# Shaping an antibody to the MRH domain of a bdelloid rotifer protein

## The surface under the antibody

The binder covered a patch where strands met loops. The strands offered a greasy area of isoleucines with polar and aromatic residues around it, while the loops brought acidic side chains close to a lysine, an arginine and histidines. A binder here had to satisfy oil and charge side by side.

The target was an MRH domain-containing protein from Bdelloidea, and the sequence shown may be only one of its domains. The binder was an antibody Fv, a heavy and a light variable domain. Structures and outcomes alike were computed, not measured: each reported effect rests on how a structure prediction model rated the interface.

Target sequence: MGIPAFRHIRNGEFYYSYNPCYPFSEESACINVAICQIYKDESASFILGYNSQVTWSISADGKVTLIYSTDDRQTIVNLVCSQELDQLIINGEYEHKHYNLTLSSKCACWNQC

Starting binder, heavy chain then light chain: VH: EVKLLESGPGLVAPSESLSITCTISGFSLSNLELSWIRQPPGKGLEWLGVIYDEDIKYFNSLFKSRLSITRDNSKSQVFLEMDSLQTDDTAMYYCAKRDLINNKEYWGQGTSVTVSS VL: EIVMTQSPKFMSTSIGDRVNITCKATQNAGNIVTWYQQKPGQSPQALIFLASFRDTGVPARFTGSGSGTDFTLTINNVKSEDLADYFCLQSYQLPHTFGSGTKLEIK

Backbone model:
Amino acid sequence: MGIPAFRHIRNGEFYYSYNPCYPFSEESACINVAICQIYKDESASFILGYNSQVTWSISADGKVTLIYSTDDRQTIVNLVCSQELDQLIINGEYEHKHYNLTLSSKCACWNQC
Amino acid sequence: EVKLLESGPGLVAPSESLSITCTISGFSLSNLELSWIRQPPGKGLEWLGVIYDEDIKYFNSLFKSRLSITRDNSKSQVFLEMDSLQTDDTAMYYCAKRDLINNKEYWGQGTSVTVSS
Amino acid sequence: EIVMTQSPKFMSTSIGDRVNITCKATQNAGNIVTWYQQKPGQSPQALIFLASFRDTGVPARFTGSGSGTDFTLTINNVKSEDLADYFCLQSYQLPHTFGSGTKLEIK
């Protein structure tokens, strides 16, 4: 399906859409992407990551982090494996073209997506 | 291979201006993320500022009225300028570049600047 | 502005020891903290980025941990080549800020 698992999660003047499991398309710029950033008025959109350009690691204290990249942007997704309601938190653009997100979901758990 | 080389005046008189050049080799200034850092003798590191693509820039507020960062893409160079130097501006000056695709950070060797009459 | 308070300022240790260096942020820095090693006469080199990811070529005896306000660099099985100054950097908020540094000496 081409619909993101998290659609139009708002932070400031932007909406964010994310699917950790499958690529989706949204707006004219975000074609087969993992993460899309969209102006609130939908005048433009930006690719923040591709499912095919992701690395991940587990910290010494057991936290799992995904690093998505494109030619000009990098997005960190901090994973929280949870049986509670799925939640995508937009921590924000902390540096020009660097983004920080937190995913609390069963989809953050191995084999849930 | 990205390589960075700082070059500067070495010795500068108080109240004068400093210009340091960071020459980048090993390819394109596209997706630029380049920071300037200094280290006074025997002391820690001080972050001065950063230049990104589209000439977006940010400066440390302690220095921002004295600092300018510019670039010349045709020469693969980034310039740091600092006005009104005092003796406590004596330091090793570094440029450092991040590469988003490779998750790599590159530092130059540094150039020493002494502010003395 | 986020102030990074780094401790200890000096540490003298023996080959084979375990060393902990800490940085405490005055505000939430997420996990956007880099640890640097600066050997005598050299420019700094990144060891750990995003608080816990080792840079390419960094030995496994270097580990990083923490998030939010408390960050730790651990050096296990210290070797003579680990003689250096160590710095943390937060890059979660502009201006980016360094910790004051830790000088590690080998007995």

Binder residues carry the prefix H: or L: and are numbered sequentially along each chain; residues without a prefix belong to the target. Each mutant was built on the template, the best design so far, and replaced it only if predicted to bind better. The contacts of the old residue are given first, so that the outcome can be guessed.

## CDR-H1 and CDR-H2 around Glu95, His96 and Lys97

The first mutant carried three changes: tryptophan in place of H:Tyr52, tyrosine in place of H:Glu54 and proline in place of H:Asn103. H:Tyr52 hydrogen-bonded to Glu95 and packed against Glu95 and His96. H:Glu54 hydrogen-bonded to His96 and formed a salt bridge with Lys97, and H:Asn103, in CDR-H3, hydrogen-bonded to Gln74. The binder bearing these changes was predicted to engage the target far less tightly than the template did. The model settled on no reliable pose, so no new contacts could be read. Tyrosine's lack of a negative charge to offer Lys97 may have contributed, but the changes were not separated. The template stayed.

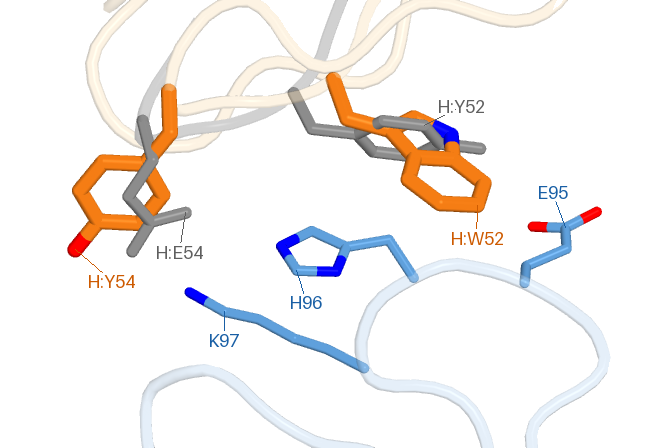
Tryptophan in place of H:Tyr52 and tyrosine in place of H:Glu54 near Glu95, His96 and Lys97, with old side chains gray, new ones orange and target residues blue. Only one of the repeated predictions is pictured each time, with dashes for its possible hydrogen bonds; the text goes by what most predictions agree on, which may be fewer bonds.

The next mutant had threonine in place of H:Ile56, a CDR-H2 residue that packed on His96. As for this change, the binder was expected to end up binding about as well as before. Threonine still packed on His96, probably because it kept enough bulk to cover part of the ring. Elsewhere, H:Ile101 gained contact with Thr70 and Asp71, L:Phe53 gained Trp56, and H:Leu100 let go of His98. The template was kept.

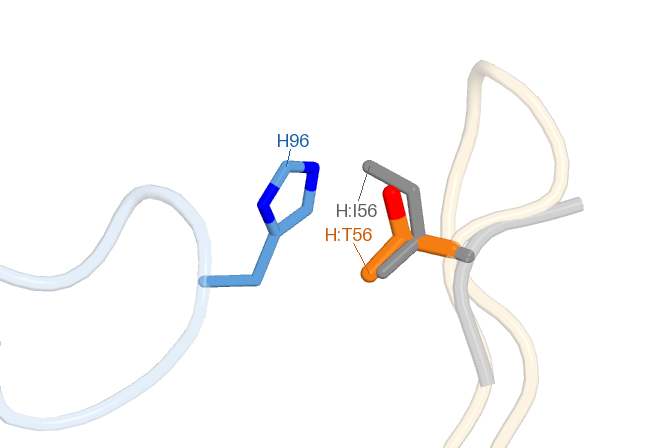
Threonine in place of H:Ile56, beside His96.

Another mutant combined aspartate in place of H:Glu54, isoleucine in place of H:Arg98 and lysine in place of L:Tyr92. H:Glu54 bonded with His96 and Lys97 as before, H:Arg98 in CDR-H3 held Glu95 through a salt bridge, and L:Tyr92 in CDR-L3 packed on Tyr94. Scoring the trio suggested far poorer predicted binding to the target. Again there was no trustworthy pose to read. Isoleucine has no charge with which to answer Glu95, a plausible part of the loss, though the trio did not isolate it. The template did not change.

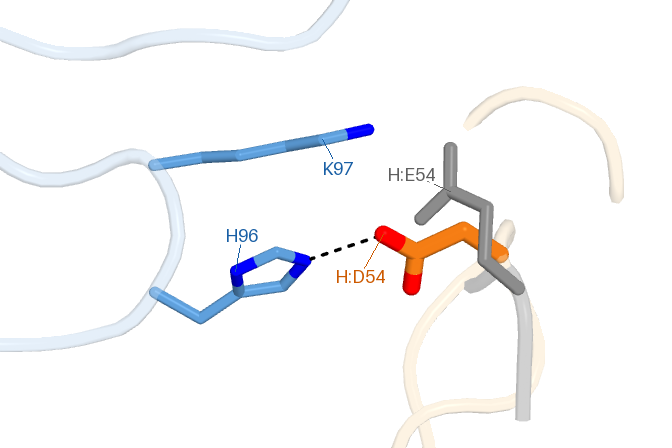
Aspartate in place of H:Glu54, near His96 and Lys97.

Then came serine in place of H:Glu33. This CDR-H1 glutamate hydrogen-bonded to His98 and packed on it, yet also sat close to Glu95, which has the same charge. The binder bearing serine was predicted to engage the target far less tightly than the template did. Serine made no lasting contact with the target. The salt bridge from H:Arg98 to Glu95 disappeared, as did the hydrogen bond from H:Asn103 to Gln74 and the packing of H:Leu100 on His98. New contacts, including a salt bridge from H:Asp53 to Lys97, did not make up for this. Serine was probably too short to replace the link to His98. The template remained in place.

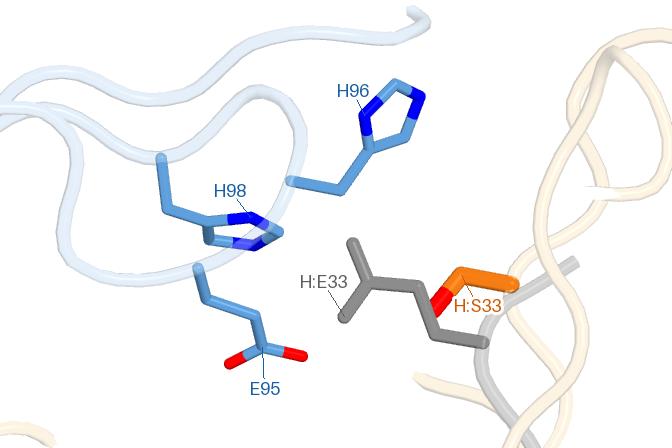
Serine in place of H:Glu33, near Glu95, His96 and His98.

## The isoleucine patch and the loop at Asp71

The following mutant placed alanine at L:Leu50, a CDR-L2 residue that packed on Ile67 and Ile76. As for this change, the binder was predicted to end up binding about as well as before. Alanine only grazed the two isoleucines, as its small size would suggest. H:Arg98 lost its salt bridge with Glu95, both H:Glu33 and H:Leu100 came off His98, and H:Asp53 formed a salt bridge with Lys97. The contacts do not explain why so much rearrangement cost so little. The template was retained.

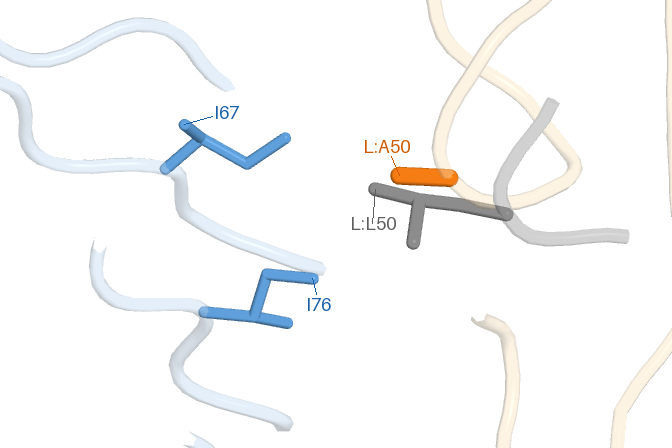
Alanine in place of L:Leu50, near Ile67 and Ile76.

Next, methionine replaced L:Phe49, a framework residue that brushed Ile67. Scoring methionine here suggested unchanged predicted binding to the target. The new side chain had no stable contact. L:Phe53 shifted from Thr65 toward Trp56, and H:Ile101 now packed on Asp71. Since the phenylalanine had contributed little contact, there was probably little to lose. The template stood.

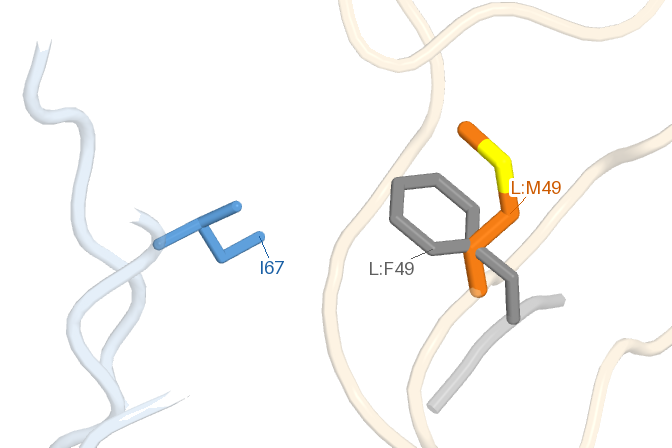
Methionine in place of L:Phe49, near Ile67.

Attention moved to CDR-H3 with arginine in place of H:Ile101, which had made only marginal contact with Thr70 and Asp71. The binder bearing arginine was predicted to engage the target more tightly than the template did. Arginine packed on Asp71, and L:Phe53 gained contact with Trp56. The likely reason is charge: a positive side chain suits a loop containing Asp71 and Asp72 better than a greasy one. This mutant became the new template, so arginine at H:101 was carried forward.

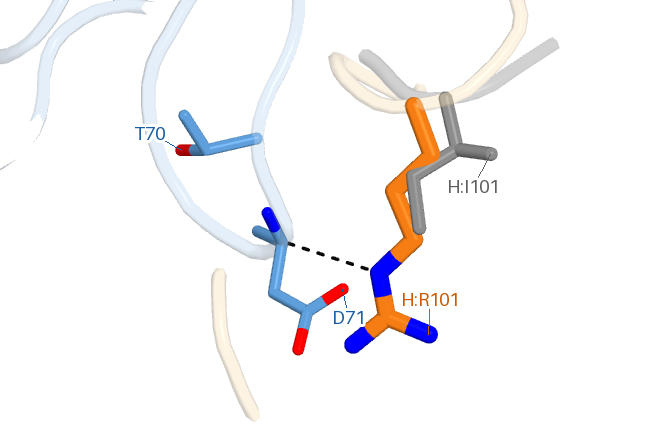
Arginine in place of H:Ile101, near Thr70 and Asp71.

## The light-chain loops and their neighbors

On that template, asparagine replaced L:Gly30, a CDR-L1 residue without a steady contact. As for this change, the binder was expected to end up binding about as well as before. Asparagine reached Asn91 and Asn100 only faintly, which may be why its added polarity made no visible difference. The template was unchanged.

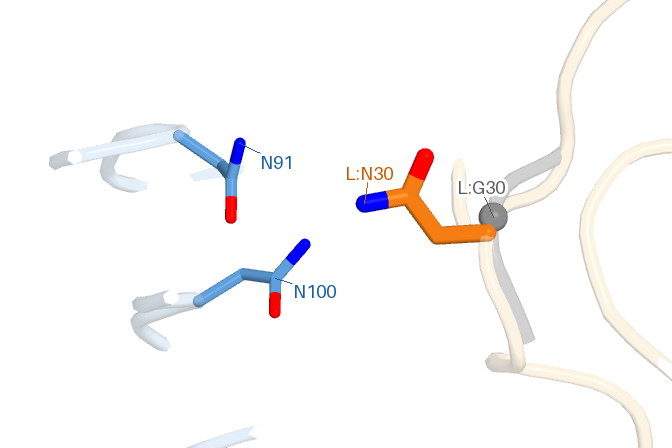
Asparagine in place of L:Gly30, near Asn91 and Asn100.

The next mutant joined valine in place of H:Ile56, threonine in place of L:Ser52 and tyrosine in place of L:Leu94. H:Ile56 packed on His96, L:Ser52 in CDR-L2 packed on Ser59, and L:Leu94 in CDR-L3 had no steady contact. Scoring the three together suggested better predicted binding to the target. Valine kept the packing on His96. Threonine still packed on Ser59 and added hydrogen bonds to Ser57 from both its side chain and its backbone. Tyrosine packed on Glu95 and hydrogen-bonded to the backbone of His96, while L:Ser67 lost its hydrogen bond to Lys63. Tyrosine, both aromatic and polar, may have used a spot that leucine left idle, but the gain belongs to the trio. All three changes entered the template.

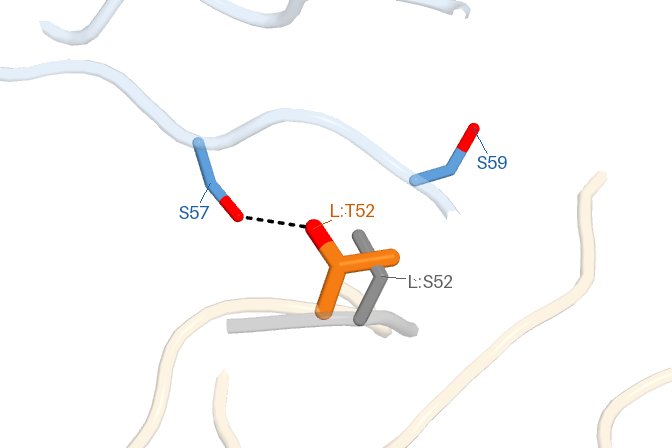
Threonine in place of L:Ser52, near Ser57 and Ser59.

Another trio followed: threonine in place of H:Asn31, asparagine in place of H:Asp53 and aspartate in place of H:Glu54. H:Asn31 hydrogen-bonded to the backbone of Asp71 and packed on Asp72. H:Asp53 lightly touched His96, and in this template H:Glu54 merely skimmed Lys97. The binder bearing these changes was predicted to engage the target less tightly than the template did. Threonine packed on Asp71 but lost the hydrogen bond. Asparagine hydrogen-bonded to Asp72 and Lys97, and aspartate gained a hydrogen bond to His96 and a salt bridge with Lys97. The richer contacts in CDR-H2 do not explain the poorer result. The template was not replaced.

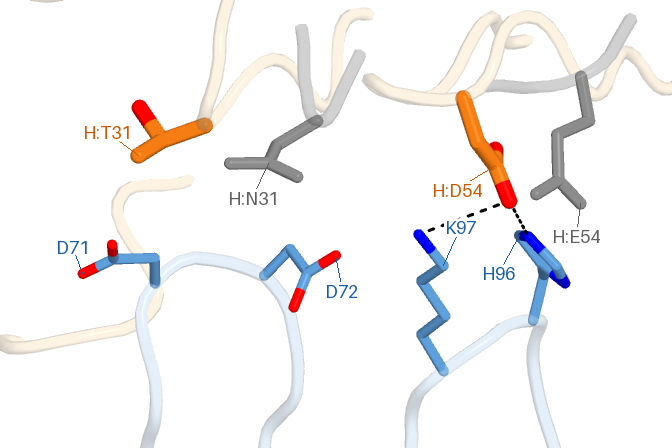
Aspartate in place of H:Glu54 and threonine in place of H:Asn31, near Asp71, Asp72, His96 and Lys97.

The mutant after it brought tyrosine in place of H:Asn103, phenylalanine in place of L:Leu50 and arginine in place of L:Tyr94. The old residues hydrogen-bonded to Gln74, packed on Ile67 and Ile76, and engaged Glu95 and the backbone of His96, respectively. As for this trio, the binder was predicted to end up binding worse. Tyrosine packed on Ile67 and Gln74, phenylalanine on Ile67, Gln74 and Ile76. The new arginine formed a salt bridge with Glu95, but H:Arg98 lost its own. One positive charge may simply have displaced another. The template persisted.

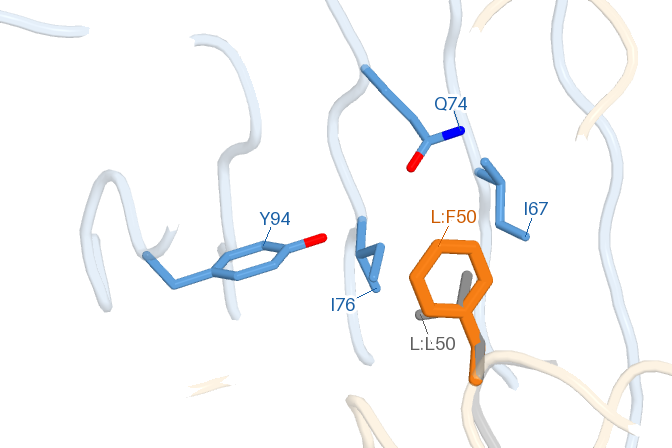
Phenylalanine in place of L:Leu50, near Ile67, Gln74, Ile76 and Tyr94.

## CDR-H3 and the light-chain residues by Tyr94 and Glu95

Asparagine in place of H:Arg101, tryptophan in place of L:Ile32 and serine in place of L:Tyr94 came together next. H:Arg101 formed a salt bridge with Asp71, L:Ile32 in CDR-L1 packed on Tyr94, and L:Tyr94 held Glu95 and the backbone of His96. Scoring this combination suggested far poorer predicted binding to the target. No dependable pose emerged, so the new contacts are unknown. Asparagine's lack of a positive charge for Asp71 may have been one factor among the three. The template was left as it was.

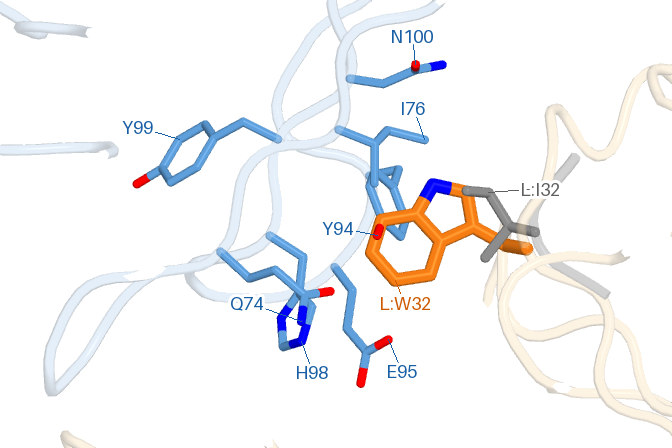
Tryptophan in place of L:Ile32, laid onto the earlier design's pose, near Gln74, Ile76, Tyr94, Glu95, His98, Tyr99 and Asn100.

The next mutant had phenylalanine in place of H:Leu100, leucine in place of L:Ile32 and histidine in place of L:Tyr94. H:Leu100 packed on Asp72, Arg73, Gln74 and His98; the two light-chain residues had the contacts just described. The binder bearing these changes was predicted to engage the target far less tightly than the template did. Phenylalanine packed on Asp72, Arg73, Lys97 and His98, with a backbone hydrogen bond to Gln74. Leucine stayed on Tyr94. Histidine kept Glu95 but lost the bond to the backbone of His96, and L:Tyr92 came away from Tyr94. These modest losses do not account for so large a drop. The template held.

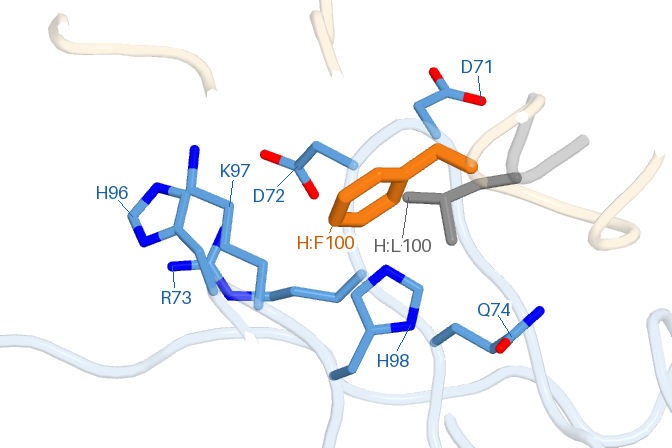
Phenylalanine in place of H:Leu100, near Asp71, Asp72, Arg73, Gln74, His96, Lys97 and His98.

Phenylalanine in place of H:Leu100 returned, now with aspartate in place of L:Asn31 and valine in place of L:Ile32. L:Asn31 hydrogen-bonded to Thr65 and Asn78. As for this trio, the binder was expected to end up binding far worse. Phenylalanine packed on Asp72, Gln74 and His98, and valine on Tyr94. Aspartate switched to a salt bridge with Lys63, and H:Asp53 formed one with Lys97. However, H:Asn31, H:Arg98 and H:Asn103 lost their bonds to Asp71, Glu95 and Gln74. The larger phenylalanine may have disturbed its surroundings, but L:Ile32 was also altered in both mutants that carried it. The template was kept.

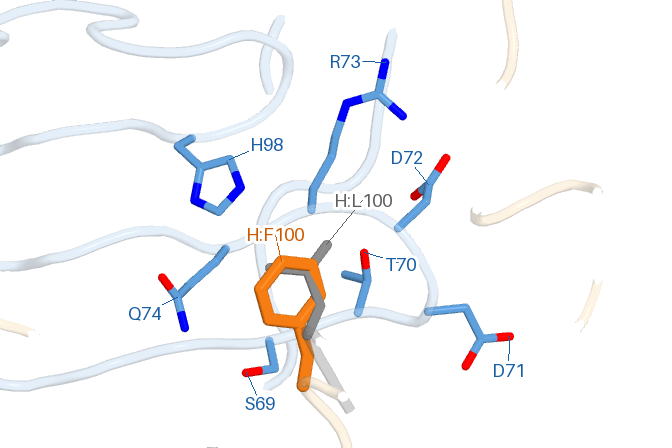
Phenylalanine in place of H:Leu100, near Ser69, Thr70, Asp71, Asp72, Arg73, Gln74 and His98.

## Loop positions on both chains

Alanine then replaced H:Tyr58, a CDR-H2 residue with no steady target contact. Scoring alanine here suggested unchanged predicted binding to the target. Alanine made no steady contact either, so the loss of a large side chain probably removed nothing the interface used. The template stayed put.

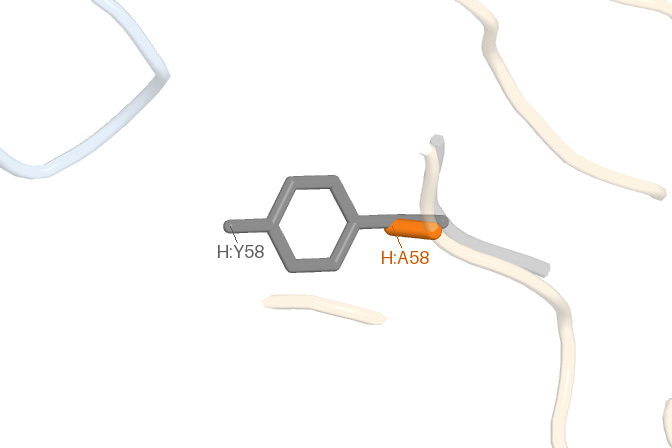
Alanine in place of H:Tyr58, with no target residue close enough to be drawn.

Valine in place of L:Ala29 was a similar case in CDR-L1, again without a steady contact beforehand. The binder bearing valine was predicted to engage the target as tightly as the template did. Valine itself touched nothing steadily. L:Phe49 gained packing on Ile67 while L:Tyr92 lost Tyr94, and the small increase in size seems to have mattered little. The template was unaltered.

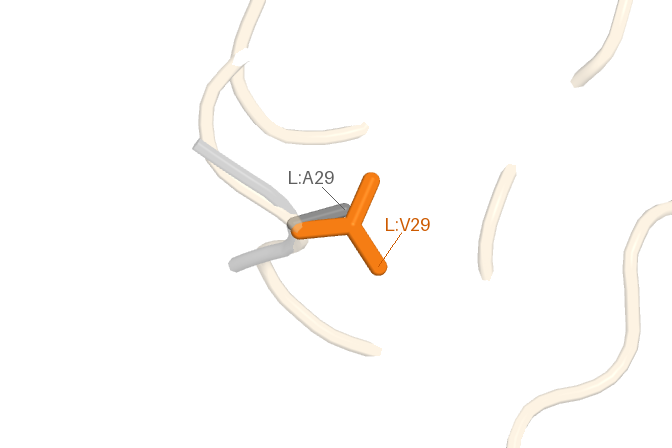
Valine in place of L:Ala29, with no target residue close enough to be drawn.

The next mutant combined threonine in place of H:Asn31, glutamine in place of L:Asn31 and asparagine in place of L:Tyr92. The old residues respectively held Asp71 and Asp72, hydrogen-bonded to Thr65 and Asn78, and packed on Tyr94. As for this trio, the binder was predicted to end up binding about as well as before. Threonine kept Asp72 but not the bond to Asp71. Glutamine, with the same amide group as asparagine, retained both hydrogen bonds and added packing on Ile76. Asparagine scarcely met Tyr94, while L:His96 packed on Glu95. The template was not displaced.

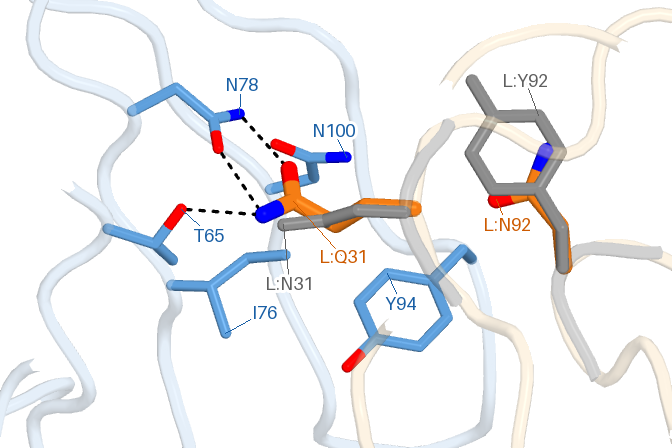
Glutamine in place of L:Asn31 and asparagine in place of L:Tyr92, near Thr65, Ile76, Asn78, Tyr94 and Asn100.

A further mutant paired threonine in place of H:Asn31 with glutamine in place of L:Asp55 and glycine in place of L:Tyr92. L:Asp55, in CDR-L2, had no steady contact; the other two had the roles already given. Scoring these changes suggested unchanged predicted binding to the target. Threonine again packed on Asp72 without the bond to Asp71, glutamine remained idle, and glycine, lacking a side chain, hardly met Tyr94. The packing of L:Tyr92 was apparently dispensable. The template stood as the overall best.

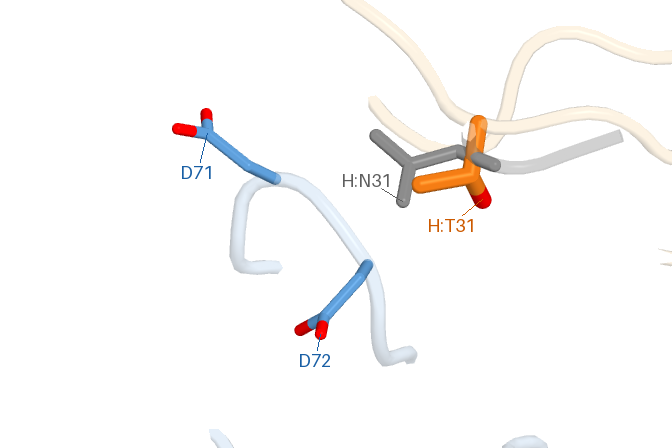
Threonine in place of H:Asn31, near Asp71 and Asp72.

## The resulting interface

The best design differed from the start by arginine at H:101, valine at H:56, threonine at L:52 and tyrosine at L:94, and was predicted to bind better than the start.

Final binder, heavy chain then light chain: VH: EVKLLESGPGLVAPSESLSITCTISGFSLSNLELSWIRQPPGKGLEWLGVIYDEDVKYFNSLFKSRLSITRDNSKSQVFLEMDSLQTDDTAMYYCAKRDLRNNKEYWGQGTSVTVSS VL: EIVMTQSPKFMSTSIGDRVNITCKATQNAGNIVTWYQQKPGQSPQALIFLATFRDTGVPARFTGSGSGTDFTLTINNVKSEDLADYFCLQSYQYPHTFGSGTKLEIK

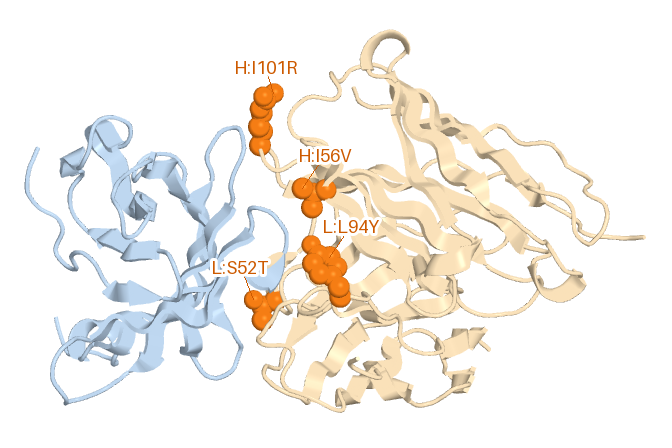
The whole final complex, with the target pale blue, the binder pale orange and the side chains that differ from the start as orange spheres.

## What this target wants from a binder

The predictions favored charge that answers charge. Arginine at H:101, tested alone, suited the loop at Asp71. H:Arg98 faced Glu95 in the final model, and its one replacement, isoleucine, appeared only in a trio that fared far worse. Glutamate at H:33 was clearly favored over serine, although it lay near Glu95 and its early bond to His98 was absent from the final interface, so its role is only partly explained.

For the greasy and aromatic contacts, the predictions favored leucine at H:100 and isoleucine at L:32, with the caution that the two were never tested apart. Tyrosine at L:94 arrived in a favorable trio, and arginine, serine and histidine there all came in unfavorable ones. A small branched residue sufficed at H:56, and L:50 tolerated even alanine.

Some positions were forgiving: H:58, L:29, L:30 and L:49 when changed alone, and L:92 with asparagine or glycine in company. Threonine at H:31 was tolerated in two of its three combinations. The predictions advise against removing the glutamate at H:33 and urge caution with phenylalanine at H:100. They also advise against judging a change by new contacts alone, since aspartate at H:54 gained bonds in a mutant that was still predicted to bind worse.